# Reading the interface of a minibinder against a DsrE family protein

The binder covers a patch on a DsrE family protein from Acidithiobacillaceae where a helix presents hydrophobic and positively charged side chains, bordered by strands and loops. Every structure and binding outcome here comes from computation, not experiment.

Target sequence: MQWTVLIRSVAGSESNPVLHALRTAIAALADDIQVKVFFLEAAVEVLRSGAQTAHAVHHDLLAEIRELGGEIHVIVLPNDAGDPFLPGVKIGNMATLVRSMKSSDQVISF

Starting binder, 64 residues: PTEPEERLDQLFDKFLDAIEKLPDPDVRDYYAYRFAKTYAELQDAPAQAKIDALTVVYEELLQQ

Computed backbone of the complex, before any changes:
Amino acid sequence: MQWTVLIRSVAGSESNPVLHALRTAIAALADDIQVKVFFLEAAVEVLRSGAQTAHAVHHDLLAEIRELGGEIHVIVLPNDAGDPFLPGVKIGNMATLVRSMKSSDQVISF
Amino acid sequence: PTEPEERLDQLFDKFLDAIEKLPDPDVRDYYAYRFAKTYAELQDAPAQAKIDALTVVYEELLQQ
């Protein structure tokens, strides 16, 4: 069984859909479900190396996801000029996302 | 008629084959994103509704 988890929302100070998405992914991995997480749109900023202070909990959860065998993907525009992404993040394209959705039993968007 | 879930799976295969034939990677990403976004927004919808919406994206791609 495989899930594709889409994360498109900005990390907020009050309600944090990125945090909920990552905890959901960990719960699925703990239940022996394969998980591929795709960060796109505004959410990619969580993965920037310069975001560590504001997003330390997110970075801890990302490390846990990777330890459990989950995959972390980021999809950016071709002319992205932002800070580099954290180590272990796979830079992908939209076709990779579509293939992941096809092979997944669930697609969950945040 | 083919079951809606099987038709949806076939639509995925047709779409993936078609985007690989597009020469411009920016155009490929545009249509792949629209397909992915439409599918994700309709995750809770019946398979036929997904097919109807995704077919629009697929047919627009074929006009490229």

The binder's first helix lays Phe12, Phe15, Leu16 and Ile19 along the target helix, while its Asp9, Asp13 and Glu20 form salt bridges. Its second helix covers target Met94, Leu97, Val98 and Met101. Each variant makes one swap in the working design, the best binder so far, and is compared with it.

## 1. Asp26 to Phe

Q: How does Asp26 to Phe affect recognition of the target?

A: Predicted recognition improves greatly. Asp26, in the second helix, has no steady partner, whereas Phe rests against target Pro78 and Asn79. Aromatic rings pack well on proline, which probably explains the gain. The swap is kept.

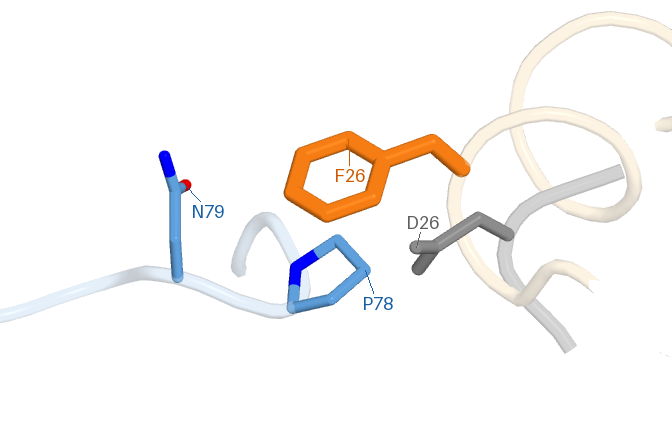
Asp26 to Phe, with the old side chain gray, the new one orange, and target Pro78 and Asn79 blue. Here and below, any dashes link polar atoms that lie close in one sampled model; the text goes by what most predictions agree on, which may be fewer bonds.

## 2. Asp29 to Glu

Q: Does Asp29 to Glu bring stronger binding?

A: No, predicted binding roughly matches the working design. From the second helix, either acid touches target Met94 and hydrogen-bonds to its backbone. Glu also reaches target Pro78 and Asn93, but binder Tyr33 loses its hydrogen bond to target Glu41. Asp stays.

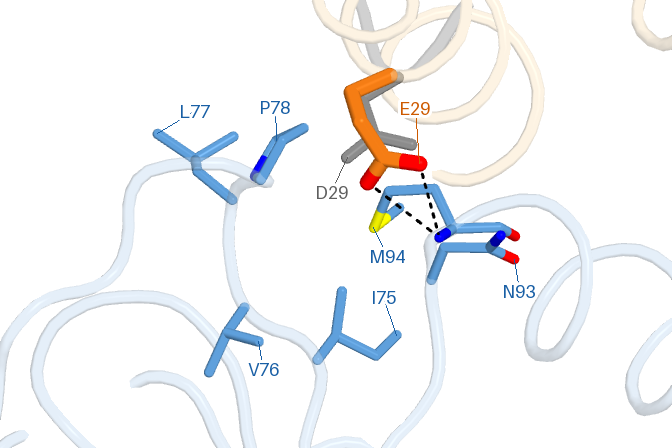
Asp29 to Glu, with target Pro78, Asn93 and Met94.

## 3. Leu16 to His

Q: Does Leu16 to His make the binder less effective?

A: Yes, it is predicted to be far less effective. Leu16 lies against target Val98 and Arg99, and with His the binder cannot be placed reliably. A polar ring probably suits this hydrophobic contact poorly. Leu stays.

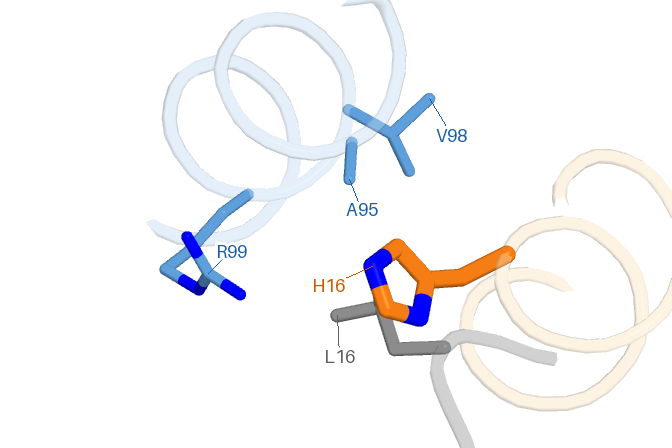
Leu16 to His, with target Ala95, Val98 and Arg99.

## 4. Phe12 to Ile

Q: Is binding lower or higher after Phe12 to Ile?

A: Much lower, by prediction. Phe12 spans target Val98, Met101 and Lys102, while Ile leaves the binding arrangement uncertain. Although hydrophobic, Ile may be too small to cover that surface. Phe stays.

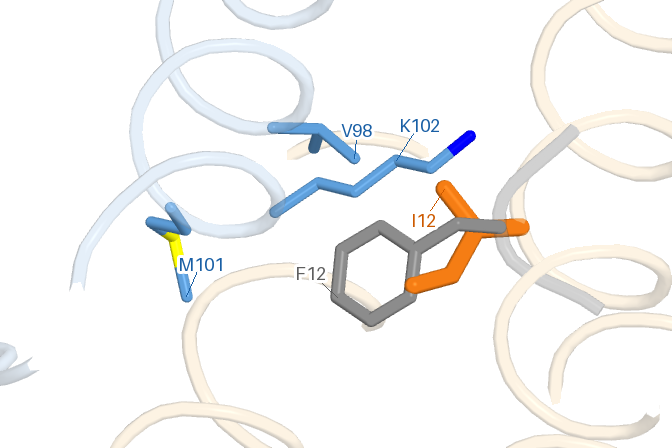
Phe12 to Ile, with target Val98, Met101 and Lys102.

## 5. Phe12 to Val

Q: Before I order Phe12 to Val, does it hurt binding?

A: Yes, predicted binding suffers badly. No dependable arrangement replaces the ring's contacts with the target helix. Like Ile, Val is small and branches near the backbone, suggesting that hydrophobicity alone is insufficient here. Phe stays.

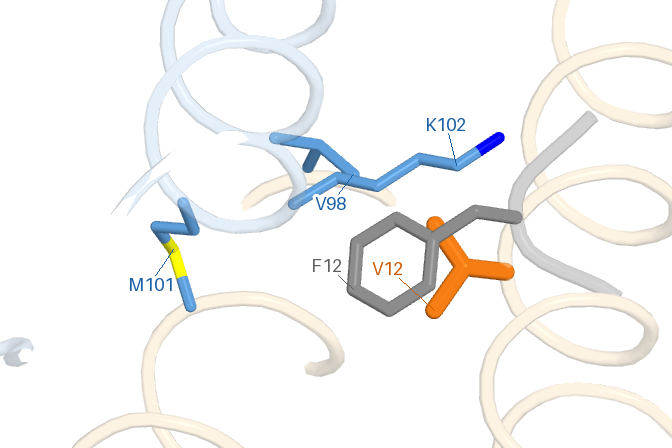
Phe12 to Val, with target Val98, Met101 and Lys102.

## 6. Phe26 to Glu

Q: Can the Phe26 to Glu variant out-bind the working design?

A: No, it is predicted to fall far short. The packing against target Pro78 and Asn79 disappears, and Glu, like the original Asp, finds no lasting partner. This loop appears to prefer a ring to an acid. Phe stays.

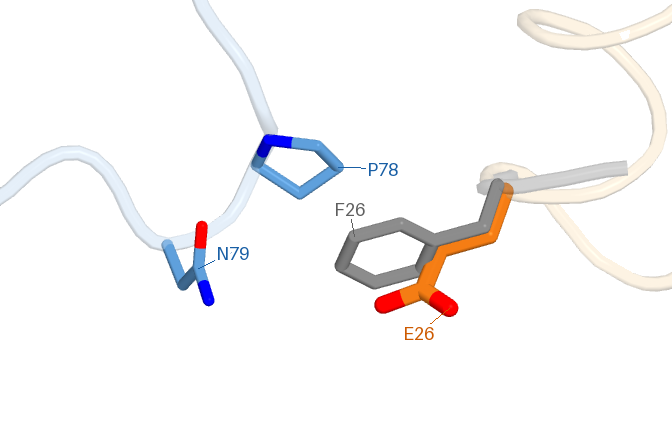
Phe26 to Glu, with target Pro78 and Asn79.

## 7. Leu16 to Glu

Q: What does Leu16 to Glu do to recognition?

A: Predicted recognition suffers greatly. Leucine's packing against target Val98 and Arg99 gives way to an uncertain placement. Despite the positive charge nearby, burying an acid against valine is probably too costly. Leu stays.

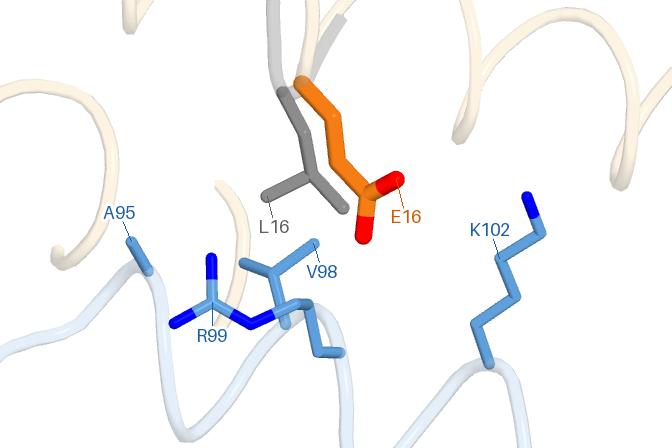
Leu16 to Glu, with target Val98, Arg99 and Lys102.

## 8. Asp29 to Phe

Q: Does Asp29 to Phe strengthen binding?

A: No, computed binding weakens sharply. Phe touches target Leu77 and Met94 but gives up the backbone hydrogen bond. Binder Phe15 gains contact with target Val98, and Leu16 replaces Ile19 against target Ala95. The lost bond, the rearrangement or both may be responsible. Asp stays.

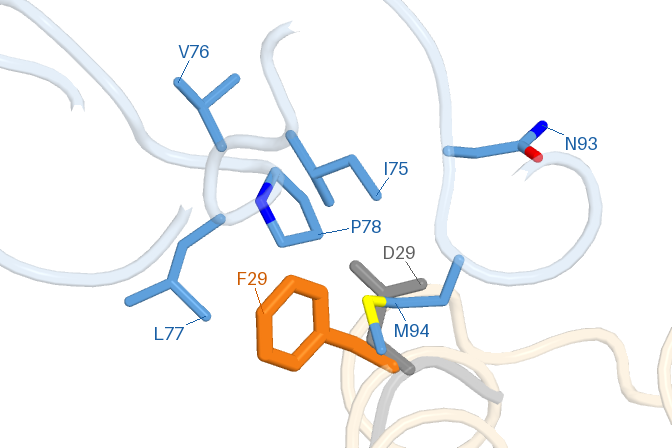
Asp29 to Phe, with target Leu77 and Met94.

## 9. Ala36 to Arg

Q: Does Ala36 to Arg leave the binder less effective?

A: Yes, far less effective in the prediction. Ala36, in the second helix, tucks against target Leu97 and Met101. Arg yields no trustworthy complex, probably because a long, charged side chain cannot fit this hydrophobic spot. Ala stays.

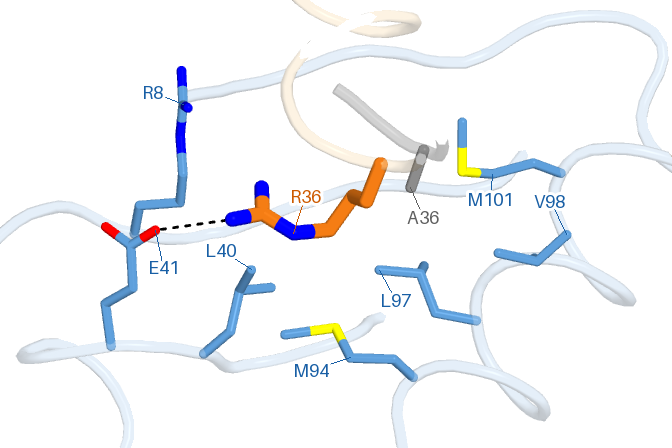
Ala36 to Arg, with target Arg8, Leu97 and Met101.

## 10. Phe35 to Val

Q: Does binding rise or fall after Phe35 to Val?

A: Predicted binding falls steeply. Phe35 reaches from the second helix to target Val98, and with Val the binder's position is unclear. The ring may both fill the interface and brace the binder's helices. Phe stays.

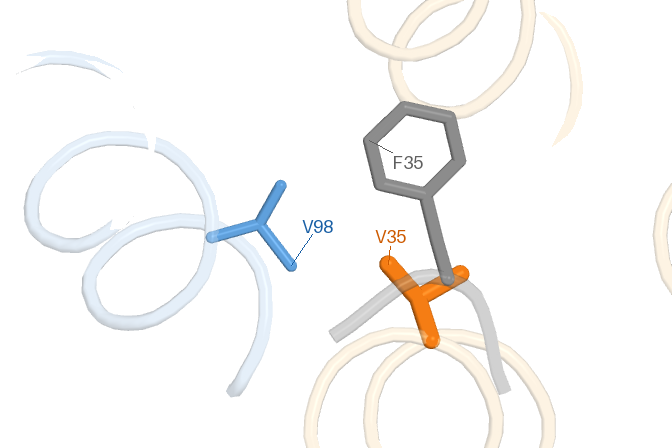
Phe35 to Val, with target Val98.

## 11. Glu6 to Lys

Q: Before Glu6 to Lys goes on the order sheet, does it hurt binding?

A: No, it is predicted to help. Neither side chain at this first-helix position holds a steady target contact, so the contacts do not explain the gain. Lys6 joins Phe26 in the working design.

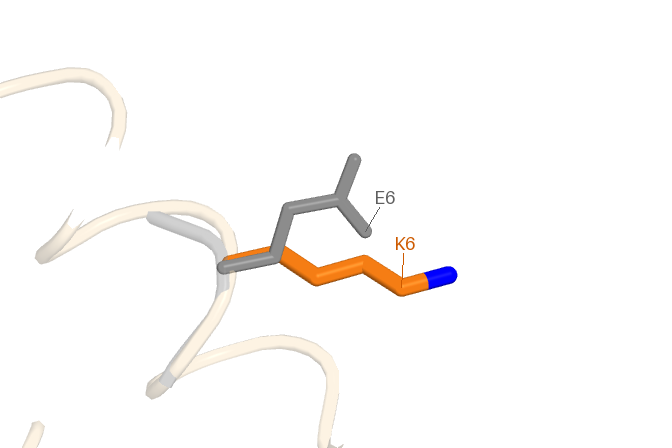
Glu6 to Lys, with no target residue close enough to draw.

## 12. Asp29 to Glu

Q: With Lys6 in place, can the Asp29 to Glu variant out-bind the working design?

A: No, the prediction is again about a tie. Glu preserves the packing and backbone hydrogen bond at target Met94 and adds contacts with target Leu77, Pro78 and Asn93. Touching more residues need not improve a design. Asp stays.

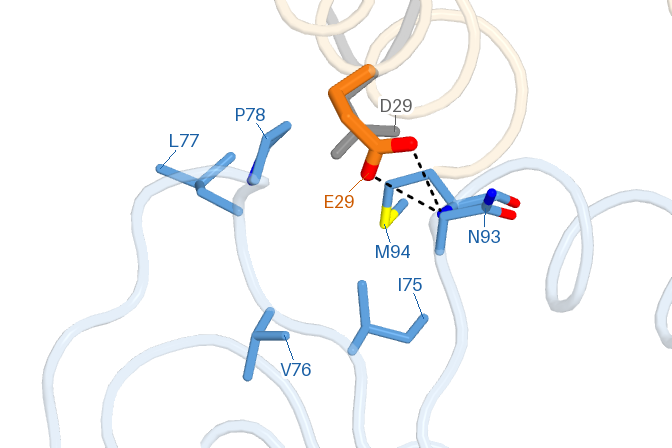
Asp29 to Glu, with target Leu77, Pro78, Asn93 and Met94.

## 13. Leu16 to Val

Q: How does recognition respond to Leu16 to Val?

A: Modelled recognition drops sharply. Leu reaches target Val98 and Arg99, whereas Val gives no convincing fit. Together with His and Glu, this suggests that the position needs leucine's length and shape as well as its hydrophobicity. Leu stays.

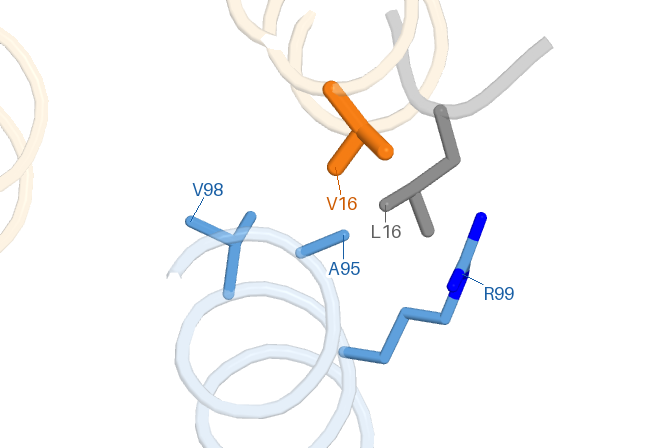
Leu16 to Val, with target Ala95, Val98 and Arg99.

## 14. Gln43 to Glu

Q: Does Gln43 to Glu produce stronger binding?

A: No, predicted binding is about the same. Gln43, in a binder loop, lies against target Gln106 and Val107 and hydrogen-bonds to the latter's backbone. Glu only grazes Val107, and binder Asp29 loses its hydrogen bond to target Met94. Neither bond therefore seems indispensable. Gln stays.

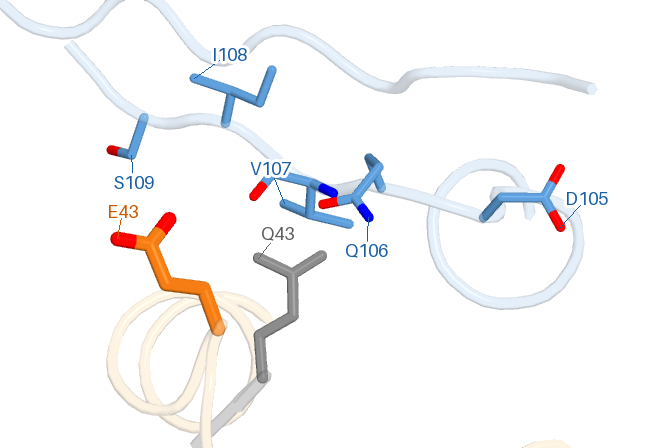
Gln43 to Glu, with target Gln106 and Val107.

## 15. Pro25 to Asn

Q: Does Pro25 to Asn reduce the binder's effectiveness?

A: Yes, the predicted loss is large. Pro25, early in the second helix, meets target Pro78, while Asn leaves the docking in doubt. Proline may supply both nonpolar contact and rigidity that positions binder Phe26. Pro stays.

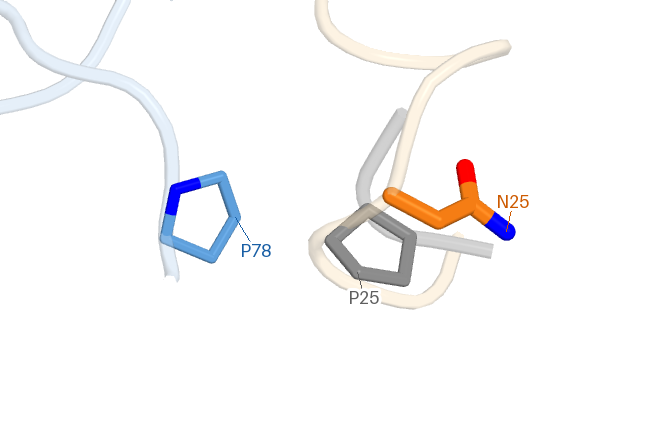
Pro25 to Asn, with target Pro78.

## 16. Lys37 to Met

Q: Is binding lower or higher after Lys37 to Met?

A: Predicted binding is much higher. Lys37, in the second helix, has no steady partner, and in the starting design it sits near the like-charged target Arg8. Met packs against that arginine, plausibly replacing repulsion with useful contact. Binder Tyr33 also gains packing against target Glu41, while binder Gln43 leaves target Gln106. The swap is kept.

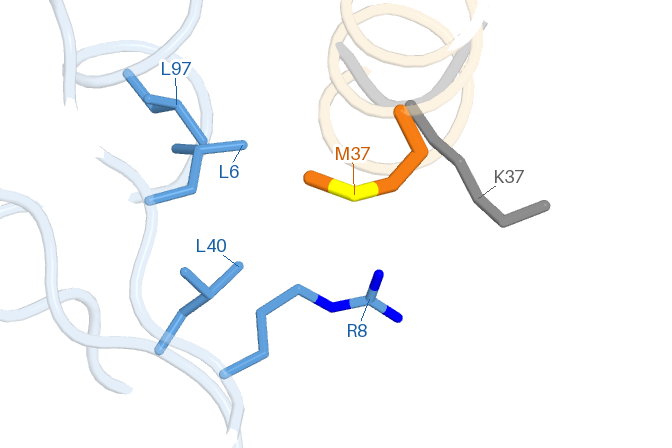
Lys37 to Met, with target Leu6, Arg8, Leu40 and Leu97.

## 17. Phe15 to Leu

Q: If I order Phe15 to Leu, should I expect it to hurt binding?

A: Yes, computed binding suffers greatly. Phe15 only brushes target Val98, and Leu makes no steady contact. Elsewhere, binder Leu16 gains target Ala95, but Phe12 loses target Met101, Tyr39 loses target Val107, and Asp29 loses its hydrogen bond to target Met94. The ring may hold other interface residues in position. Phe stays.

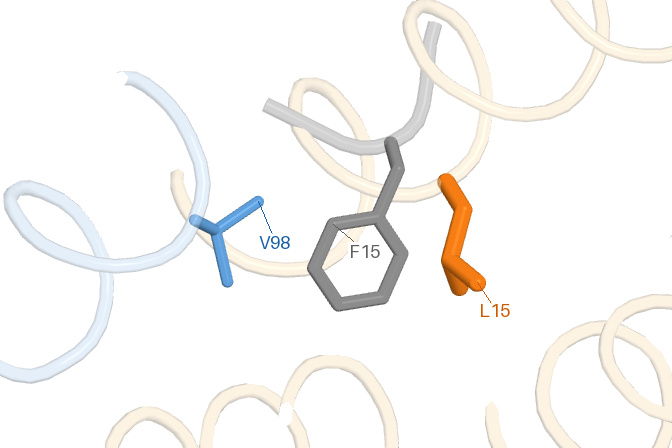
Phe15 to Leu, with target Val98.

## 18. Pro46 to Ser

Q: Can the Pro46 to Ser variant out-bind the working design?

A: No, the two are predicted to be about level. Neither residue at this loop position steadily touches the target, which fits a neutral result. Pro stays.

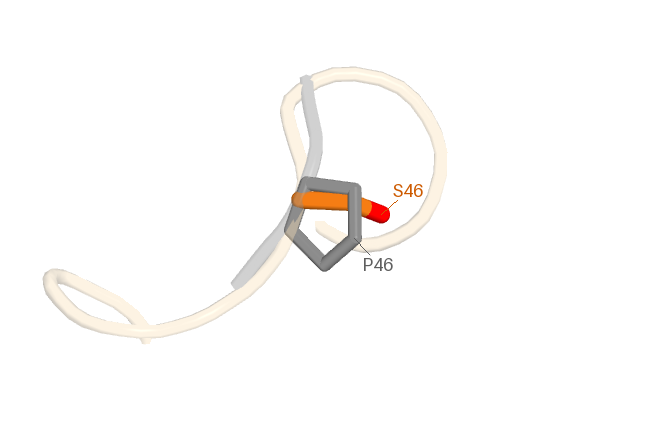
Pro46 to Ser, with no target residue close enough to draw.

## 19. Ile19 to Arg

Q: What effect does Ile19 to Arg have on recognition?

A: Predicted recognition suffers. Both side chains touch target Ala95. Binder Tyr33 gains contact with target Leu40, while binder Asp29 loses its hydrogen bond to target Met94. A compact hydrophobic residue probably suits alanine better than a flexible, charged one. Ile stays.

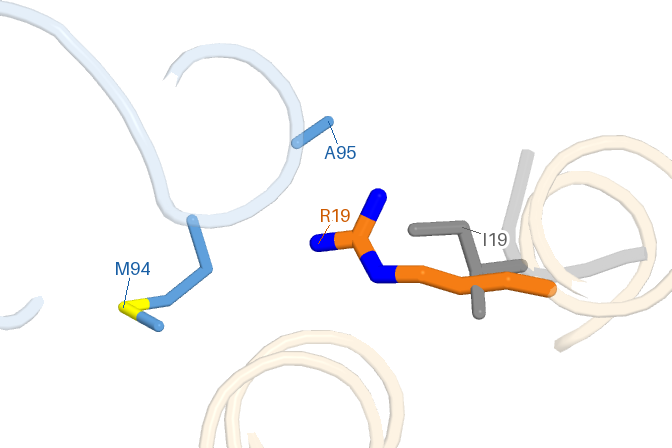
Ile19 to Arg, with target Met94 and Ala95.

## What this target wants

The best design carries Glu6 to Lys, Asp26 to Phe and Lys37 to Met. It is predicted to bind far better than the start, with a confidently modelled interface.

Final binder: PTEPEKRLDQLFDKFLDAIEKLPDPFVRDYYAYRFAMTYAELQDAPAQAKIDALTVVYEELLQQ

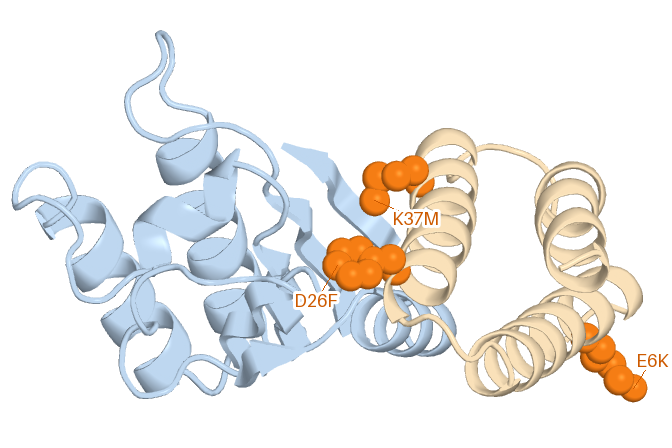
The final complex, with the target pale blue, the binder pale orange, and binder Lys6, Phe26 and Met37 as orange spheres.

The predictions favor a closely fitted hydrophobic face over the target helix from Met94 to Met101. On the binder, that means rings at Phe12 and Phe35, aliphatic side chains at Leu16 and Ile19, a small Ala36, and Phe15 as likely support. Around this core, binder Asp9 and Asp13 pair with target Lys102, Glu20 pairs with target Arg99, and Tyr33 hydrogen-bonds to target Arg8 and Glu41, though no variant tests those binder positions.

At the edges, the predictions favor binder Pro25 and Phe26 against target Pro78, either Asp or Glu at binder position 29 for the target Met94 backbone, and neutral Met37 beside target Arg8. Binder Lys6 is also favored, without a direct contact. They argue against shrinking the core rings or Leu16, putting polar or charged groups on the hydrophobic face, placing a bulky ring at position 29, or setting a positive charge next to target Arg8.